Student: The target is a DUF5062 domain-containing protein from Agarivorans.

Target sequence: MKKYKHEAQLLKKALQIGEVYALQRGFAKFPPGISEKDKVEALYMLLAEDKRLTPLPKDKITGPEMRHKLVLWLANQLPKDHELLDG

Starting minibinder sequence: SPAEPITEEDIREARELIRRVKEGEPDHYDEFLRGLARELEELIEQGRLEDEEARSWFEWRLSMLRHLIRAQ

This is the structural model for those sequences.
Amino acid sequence: MKKYKHEAQLLKKALQIGEVYALQRGFAKFPPGISEKDKVEALYMLLAEDKRLTPLPKDKITGPEMRHKLVLWLANQLPKDHELLDG
Amino acid sequence: SPAEPITEEDIREARELIRRVKEGEPDHYDEFLRGLARELEELIEQGRLEDEEARSWFEWRLSMLRHLIRAQ
Repeated sequence: MKKYKHEAQLLKKALQIGEVYALQRGFAKFPPGISEKDKVEALYMLLAEDKRLTPLPKDKITGPEMRHKLVLWLANQLPKDHELLDG
Repeated sequence: SPAEPITEEDIREARELIRRVKEGEPDHYDEFLRGLARELEELIEQGRLEDEEARSWFEWRLSMLRHLIRAQ
């Protein structure tokens, strides 16, 4: 998988926007103390079910691959010249 | 805490969604759904749903199951 130069910053933003997406869809907010791993899995599954991202093959549903899918989901919503997309 | 209490209707719905996960065919969500259902069942069986943290995890897990099962 090819990562963006600013992959970590994109992931942080993707998790923030993903939480808003889930709340707007009527889901309960993430419980206090939820891990990043659990947030990533939950948002990946929700977005895949909502057809907002193309699901990974079953043998590729791993932490790094799910994180990158969330990054791609965010990146596709940004202007093409966005500074986080450089590199 | 001002959060609404977990009702008997919530528990009944949770038990039905847990049952559907246990009886469903495997899919690409299978391991995730089974994990949610297992943890939700444990929360119900422990009987500590008056605890604020336990209620937050119950509500979140139930919400996830509602969405993912109904979308199927």

All structures and binding effects here are predicted by computation rather than measured.

Binder Y29, in a loop, rests against target M45 and E49 and hydrogen-bonds to E49's side chain and backbone. Does Y29M improve binding?

Tutor: No, predicted binding is on a par. Methionine touches both target residues without the hydrogen bonds, so those bonds seem dispensable. The parent, meaning the best design so far, stays the same.

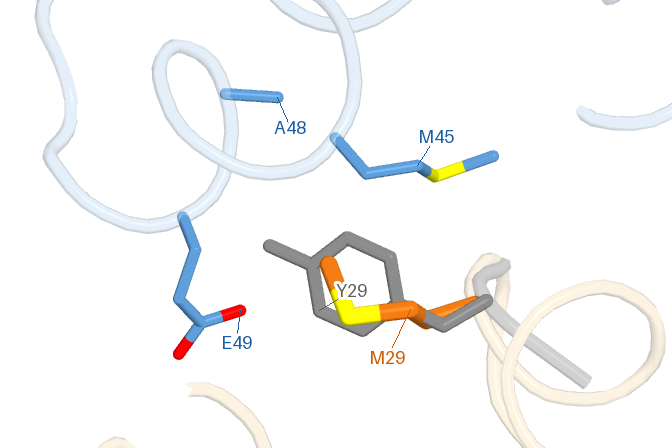
Y29M near target M45, A48 and E49, with the old side chain gray, the new one orange and target residues blue. In every panel, a dashed line is a polar contact in that particular model; some don't hold up in repeat predictions, and the text doesn't count them.

Student: Binder A71, in helix 3, touches target E49. Say we make A71G: gain, loss or no real change?

Tutor: A predicted loss, and the mutant cannot be placed reliably on the target. Glycine removes the side chain and may loosen the helix end.

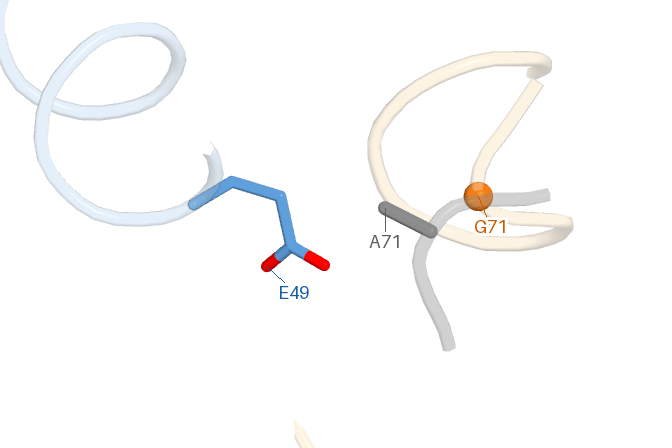
A71G beside target E49.

Student: Binder Y29 bonds to target E49, while H67 in helix 3 lies against target F27 and L46. How does Y29F with H67R rank?

Tutor: Below the parent in predicted binding. No dependable bound arrangement emerges, so the contacts cannot tell us which mutation is responsible.

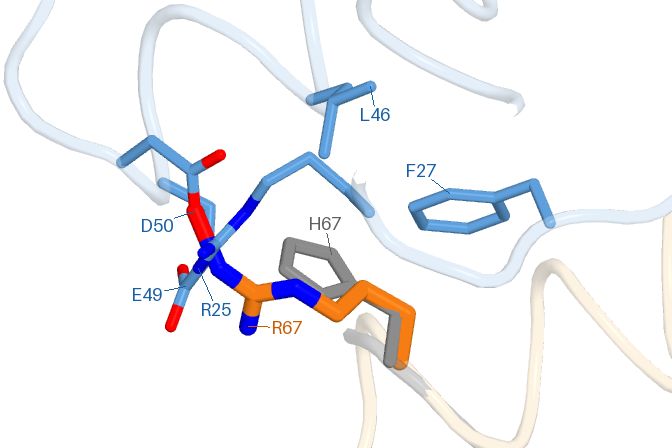
H67R among target R25, F27, L46, E49 and D50.

Student: Binder L68, in helix 3, contacts target M45 and E49. How would you characterise L68F?

Tutor: Very favourable: predicted binding improves greatly, and this becomes the parent. The ring keeps those contacts and reaches target F27 and L46, probably filling a hydrophobic patch more fully. Binder F32 now meets target D38, binder L33 meets target M45, and binder H67 hydrogen-bonds to target E49, which binder A71 no longer touches.

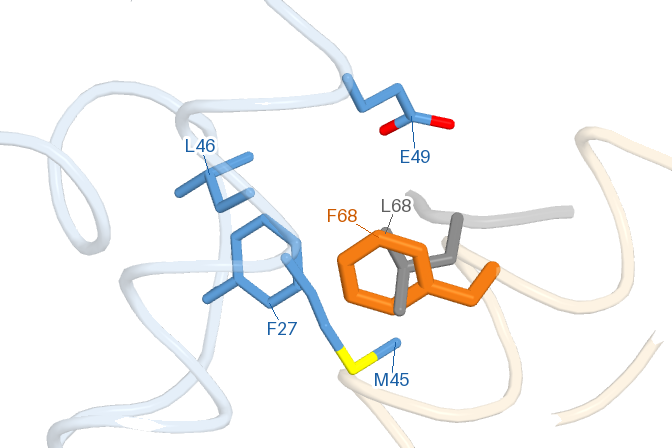
L68F with target F27, M45, L46 and E49.

Student: Binder F32, in helix 2, covers target D38, E41, A42 and M45, and M64, in helix 3, touches target F27 and A42. How does affinity change with F32V plus M64S?

Tutor: Predicted affinity falls sharply, leaving no convincing complex. Shrinking both side chains probably strips away hydrophobic packing, though their effects cannot be separated.

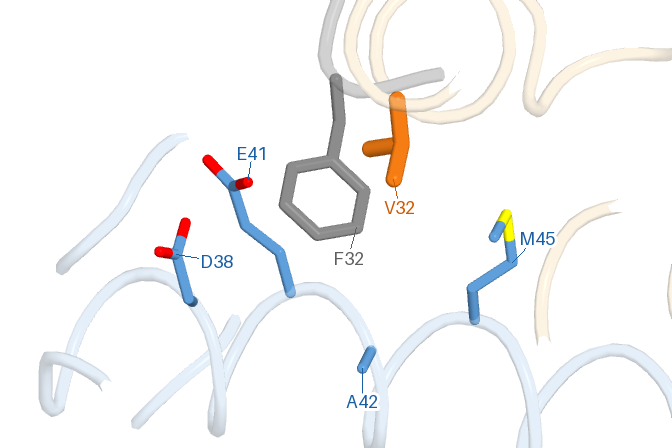
F32V with target D38, E41, A42 and M45.

Student: What does F32I with F68L do? It replaces that same helix 2 ring and the one against target F27, M45, L46 and E49.

Tutor: It severely impairs predicted binding. Isoleucine retains only target E41 and M45, and leucine only M45. Undoing L68F could explain much of the drop, so the share due to F32I is unclear.

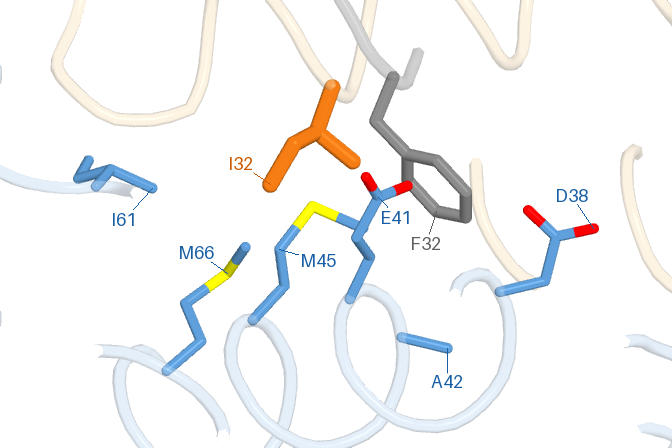
F32I near target D38, E41, A42 and M45.

Student: Binder H67 now touches target F27 and hydrogen-bonds to target E49. Does H67Y improve on the parent?

Tutor: Yes, predicted binding improves, and H67Y joins L68F in the parent. Tyrosine hydrogen-bonds to target R25 and D50 and lies against R25, F27, L46 and E49. Its larger ring and hydroxyl seem to suit a hydrophobic patch with a charged rim. Binder Y29 also regains a bond to target E49, though some packing elsewhere is lost.

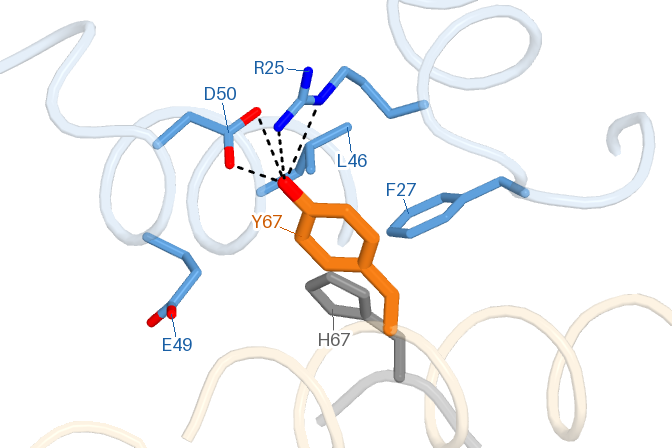
H67Y among target R25, F27, L46, E49 and D50.

Student: Binder F32 contacts target E41, A42 and M45. S63, in helix 3, touches target F27 and A28 and hydrogen-bonds to A28's backbone. Is F32Y with S63I a gain, a loss or neither?

Tutor: A large predicted loss, with no trustworthy placement on the target. Isoleucine cannot make serine's hydrogen bond, and tyrosine may bury a hydroxyl unfavourably. Either could contribute.

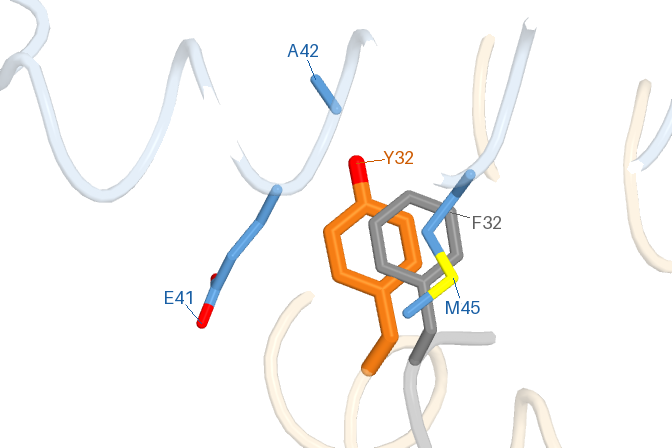
F32Y beside target E41, A42 and M45.

Student: Binder W57, in helix 3, sits on target loop residues P31 and I34. Where does W57R rank?

Tutor: Far below the parent in the predictions. Arginine keeps target P31 but loses I34, and binder S63, Y67 and F68 also lose some packing. A flexible, charged chain probably supports this nonpolar loop less well than a ring.

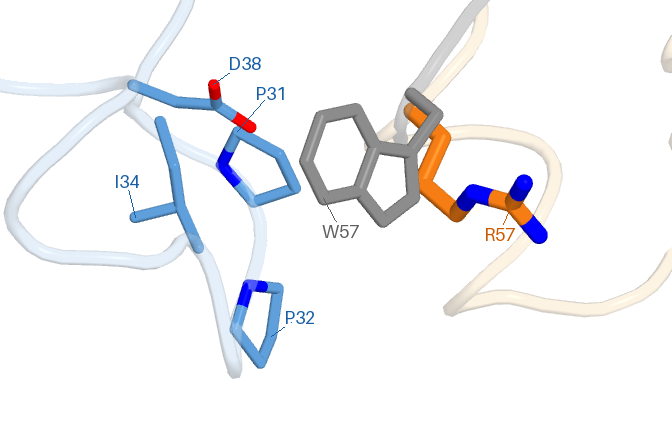
W57R near target P31, P32, I34 and D38.

Student: And what is the effect of W57Y, against the same target residues?

Tutor: Neutral: predicted binding is about the same, so W57 stays. Tyrosine also keeps target P31 and loses I34, so that lost contact alone cannot explain the arginine result. An aromatic face against the proline may be what matters.

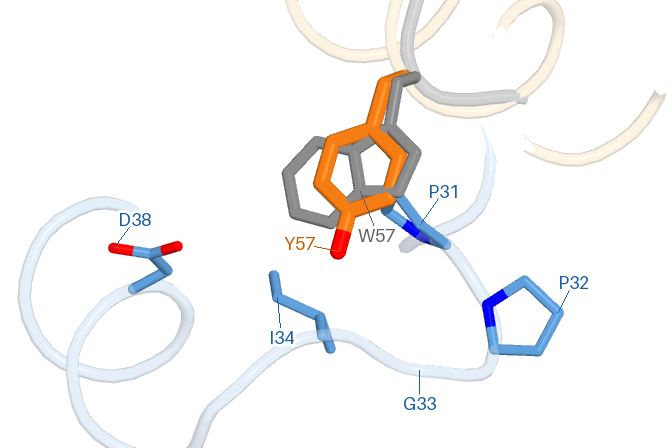
W57Y near target P31, P32, G33, I34 and D38.

Student: Binder Y67 bonds to target R25 and D50 while covering F27 and L46. What happens to affinity with Y67W?

Tutor: Predicted affinity holds steady, and Y67 stays. Tryptophan covers much the same surface, touches target D50 and hydrogen-bonds to the backbone of target R25. A large ring seems more important than the exact hydrogen bonds.

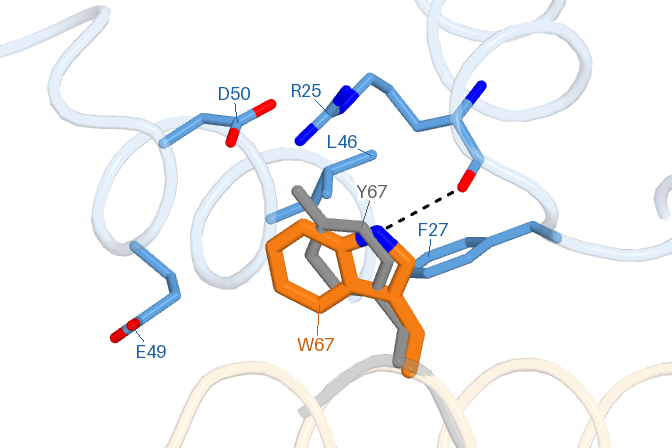
Y67W among target R25, F27, L46, E49 and D50.

Student: What does Y67K do at that same site?

Tutor: It impairs predicted binding. Lysine forms a salt bridge with target D50 and still touches F27, but loses L46 and E49 and brings its positive charge near target R25. Repulsion and reduced packing probably outweigh the bridge.

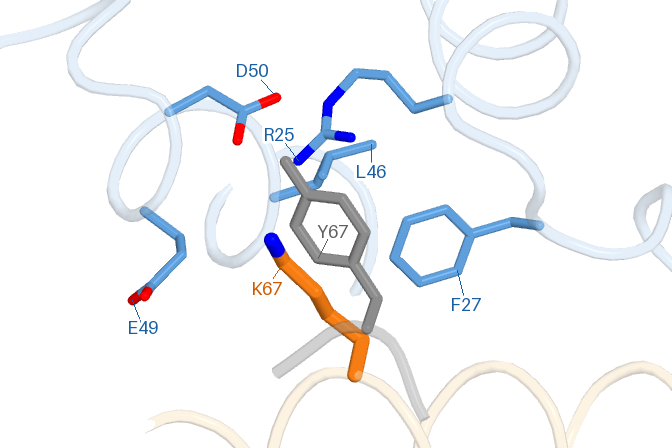
Y67K among target R25, F27, L46, E49 and D50.

Student: Binder A71 has no persistent target contact in this parent. Does A71H improve binding?

Tutor: No, predicted binding is on a par, so alanine stays. Histidine only grazes target E49, apparently too lightly to matter.

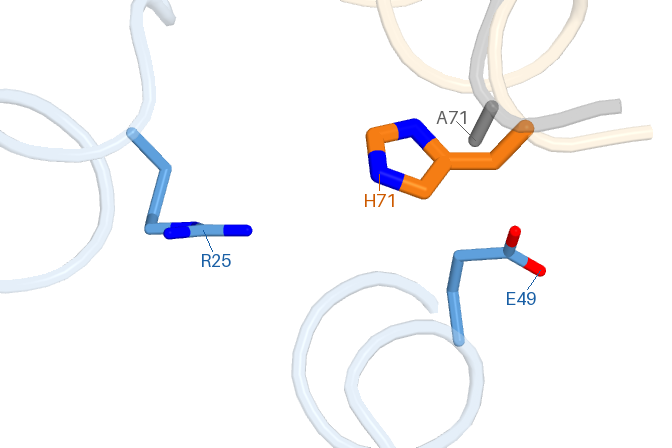
A71H near target R25 and E49.

Student: Binder W60, in helix 3, contacts target A28, F30, P31, I34 and A42, and binder M64 touches target F27. Say we combine W60F and M64R: gain, loss or no real change?

Tutor: A large predicted loss. Phenylalanine remains against the target loop, while arginine leaves target F27 and forms salt bridges with D38 and E41. Binder F68 also loses target F27, and binder F32 loses target A42. The new charge may disturb the hydrophobic packing, but this pair alone cannot establish that.

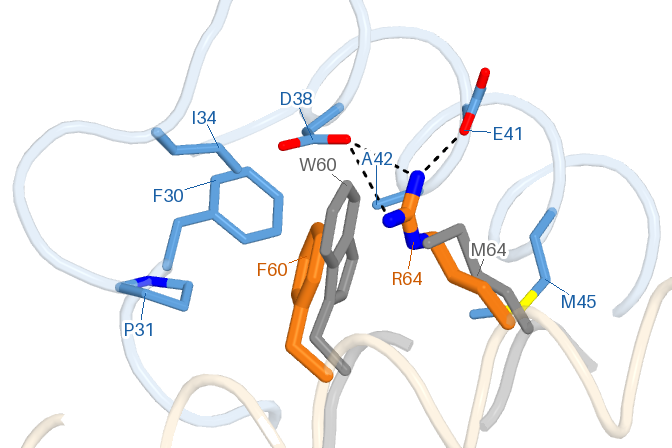
W60F and M64R, with the old binder overlaid on the new pose, near target F30, P31, I34, D38, E41, A42 and M45.

Student: Back to binder Y67, spanning target R25, F27, L46, E49 and D50. How does Y67N rank?

Tutor: Below the parent in predicted binding. Asparagine touches only target F27, and is probably too short to cover the patch or reach tyrosine's hydrogen-bond partners.

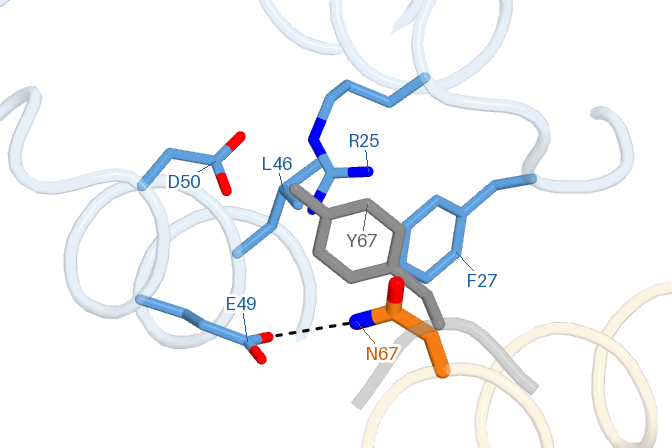
Y67N among target R25, F27, L46, E49 and D50.

Student: Binder Y29 touches target M45 and bonds to E49, while binder Y67 bonds to target R25 and D50. How would you characterise Y29K with Y67W?

Tutor: Neutral: predicted binding is essentially unaltered, and neither mutation is kept. Lysine makes a salt bridge with target E49, and tryptophan repeats its earlier contacts. Since Y67W alone is neutral, the bridge appears to offer no net advantage.

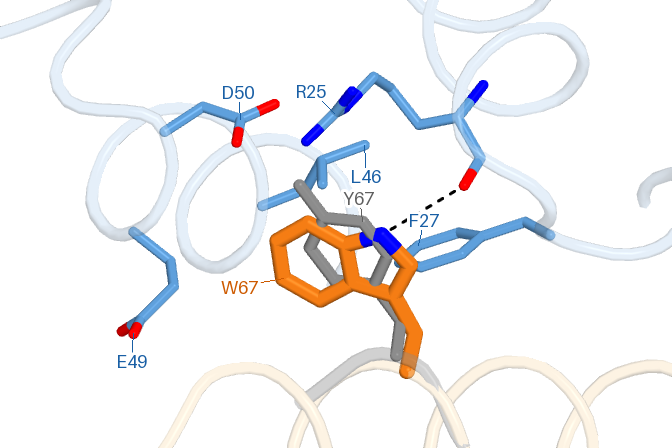
Y67W with target R25, F27, L46, E49 and D50.

Student: How does affinity respond to A71S, where the binder's alanine still lacks a steady partner?

Tutor: Predicted affinity holds steady, and the parent is unchanged. Serine merely brushes target E49. With histidine also tolerated, glycine's cost may reflect backbone flexibility, although that mutant has a different parent.

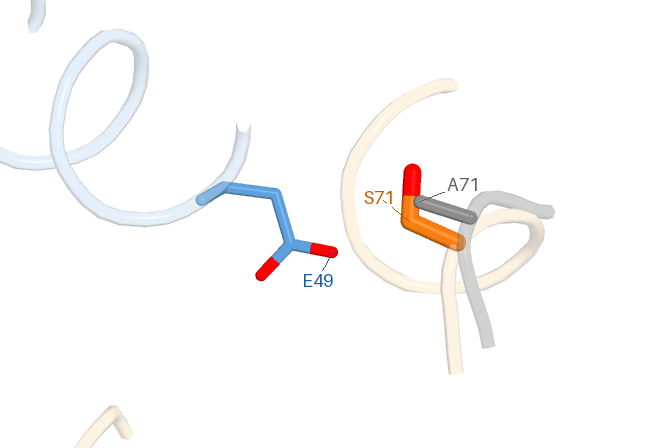
A71S beside target E49.

Student: Binder G24, in a loop, makes no lasting target contact, while binder W60 meets target A28, F30, P31, I34 and A42. What does G24A with W60F do?

Tutor: It enhances predicted binding, and both mutations enter the parent. Alanine makes no steady contact either, and phenylalanine keeps just target F30, P31 and I34, so the contacts do not explain the gain. Alanine might stiffen the binder loop, or the smaller ring might fit more easily; neither is isolated. The result does point toward M64R as the problem in the earlier pairing with W60F.

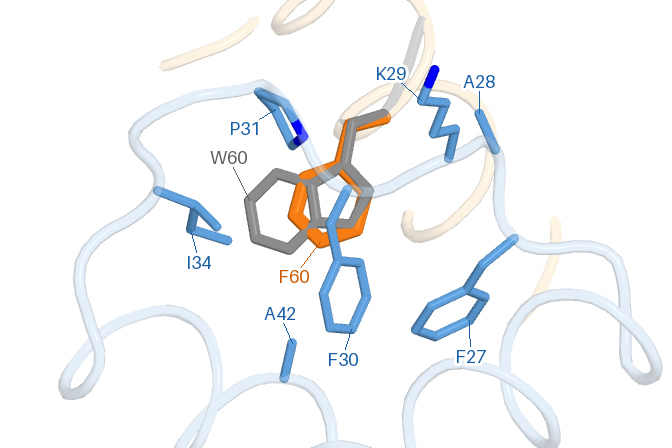
W60F near target F27, A28, F30, P31, I34 and A42.

Student: Binder W57 rests on target P31 and I34, and binder M64 on target F27. Does W57R with M64R improve binding?

Tutor: No, predicted binding declines steeply, and the bound arrangement is uncertain. Both mutations put charge against nonpolar surface, but W57R is damaging alone in the previous parent, so the contribution of M64R is unknown.

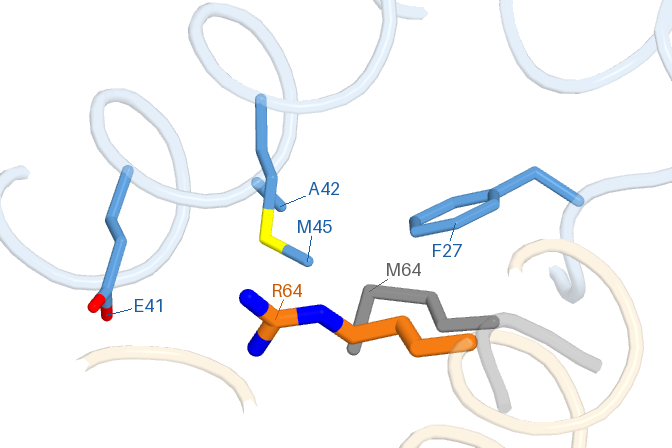
M64R near target F27, E41, A42 and M45.

Student: Which design comes out best overall?

Tutor: The one carrying G24A, W60F, H67Y and L68F. It is predicted to bind far better than the start, with a confidently modelled interface.

Final sequence: SPAEPITEEDIREARELIRRVKEAEPDHYDEFLRGLARELEELIEQGRLEDEEARSWFEFRLSMLRYFIRAQ

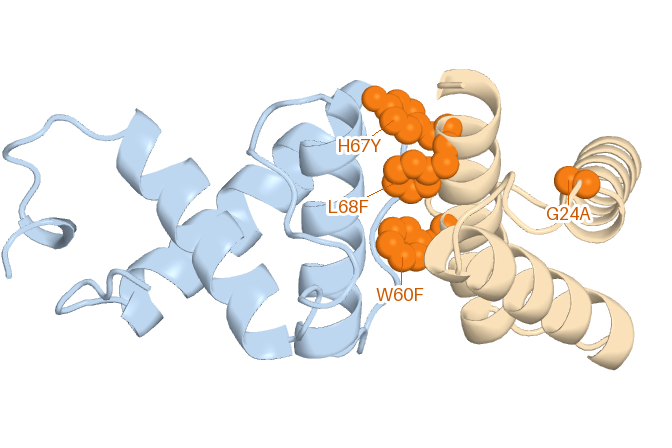
The final complex, with the target pale blue, the binder pale orange and side chains that differ from the start as orange spheres.

Student: So what does this target want from a binder?

Tutor: The predictions favour aromatic rings along binder helix 3. The clearest gain is phenylalanine at 68, against target F27, M45, L46 and E49. Binder position 67 prefers tyrosine or tryptophan, covering target F27 and L46 while hydrogen-bonding at the rim. Against the target loop around P31, tryptophan or tyrosine serves at binder 57, and phenylalanine at 60 does well alongside G24A.

They also favour keeping binder F32 against target E41 and M45, binder S63 bonded to the backbone of target A28, and binder M64 against target F27, though that evidence comes only from paired mutations. Binder positions 29 and 71 are more tolerant.

The changes to avoid are arginine at 57 and probably 64, lysine or asparagine at 67, and glycine at 71. Although the target site is rich in acidic residues, no mutant with a new salt bridge improves predicted binding. Well-fitted hydrophobic packing appears to count for more.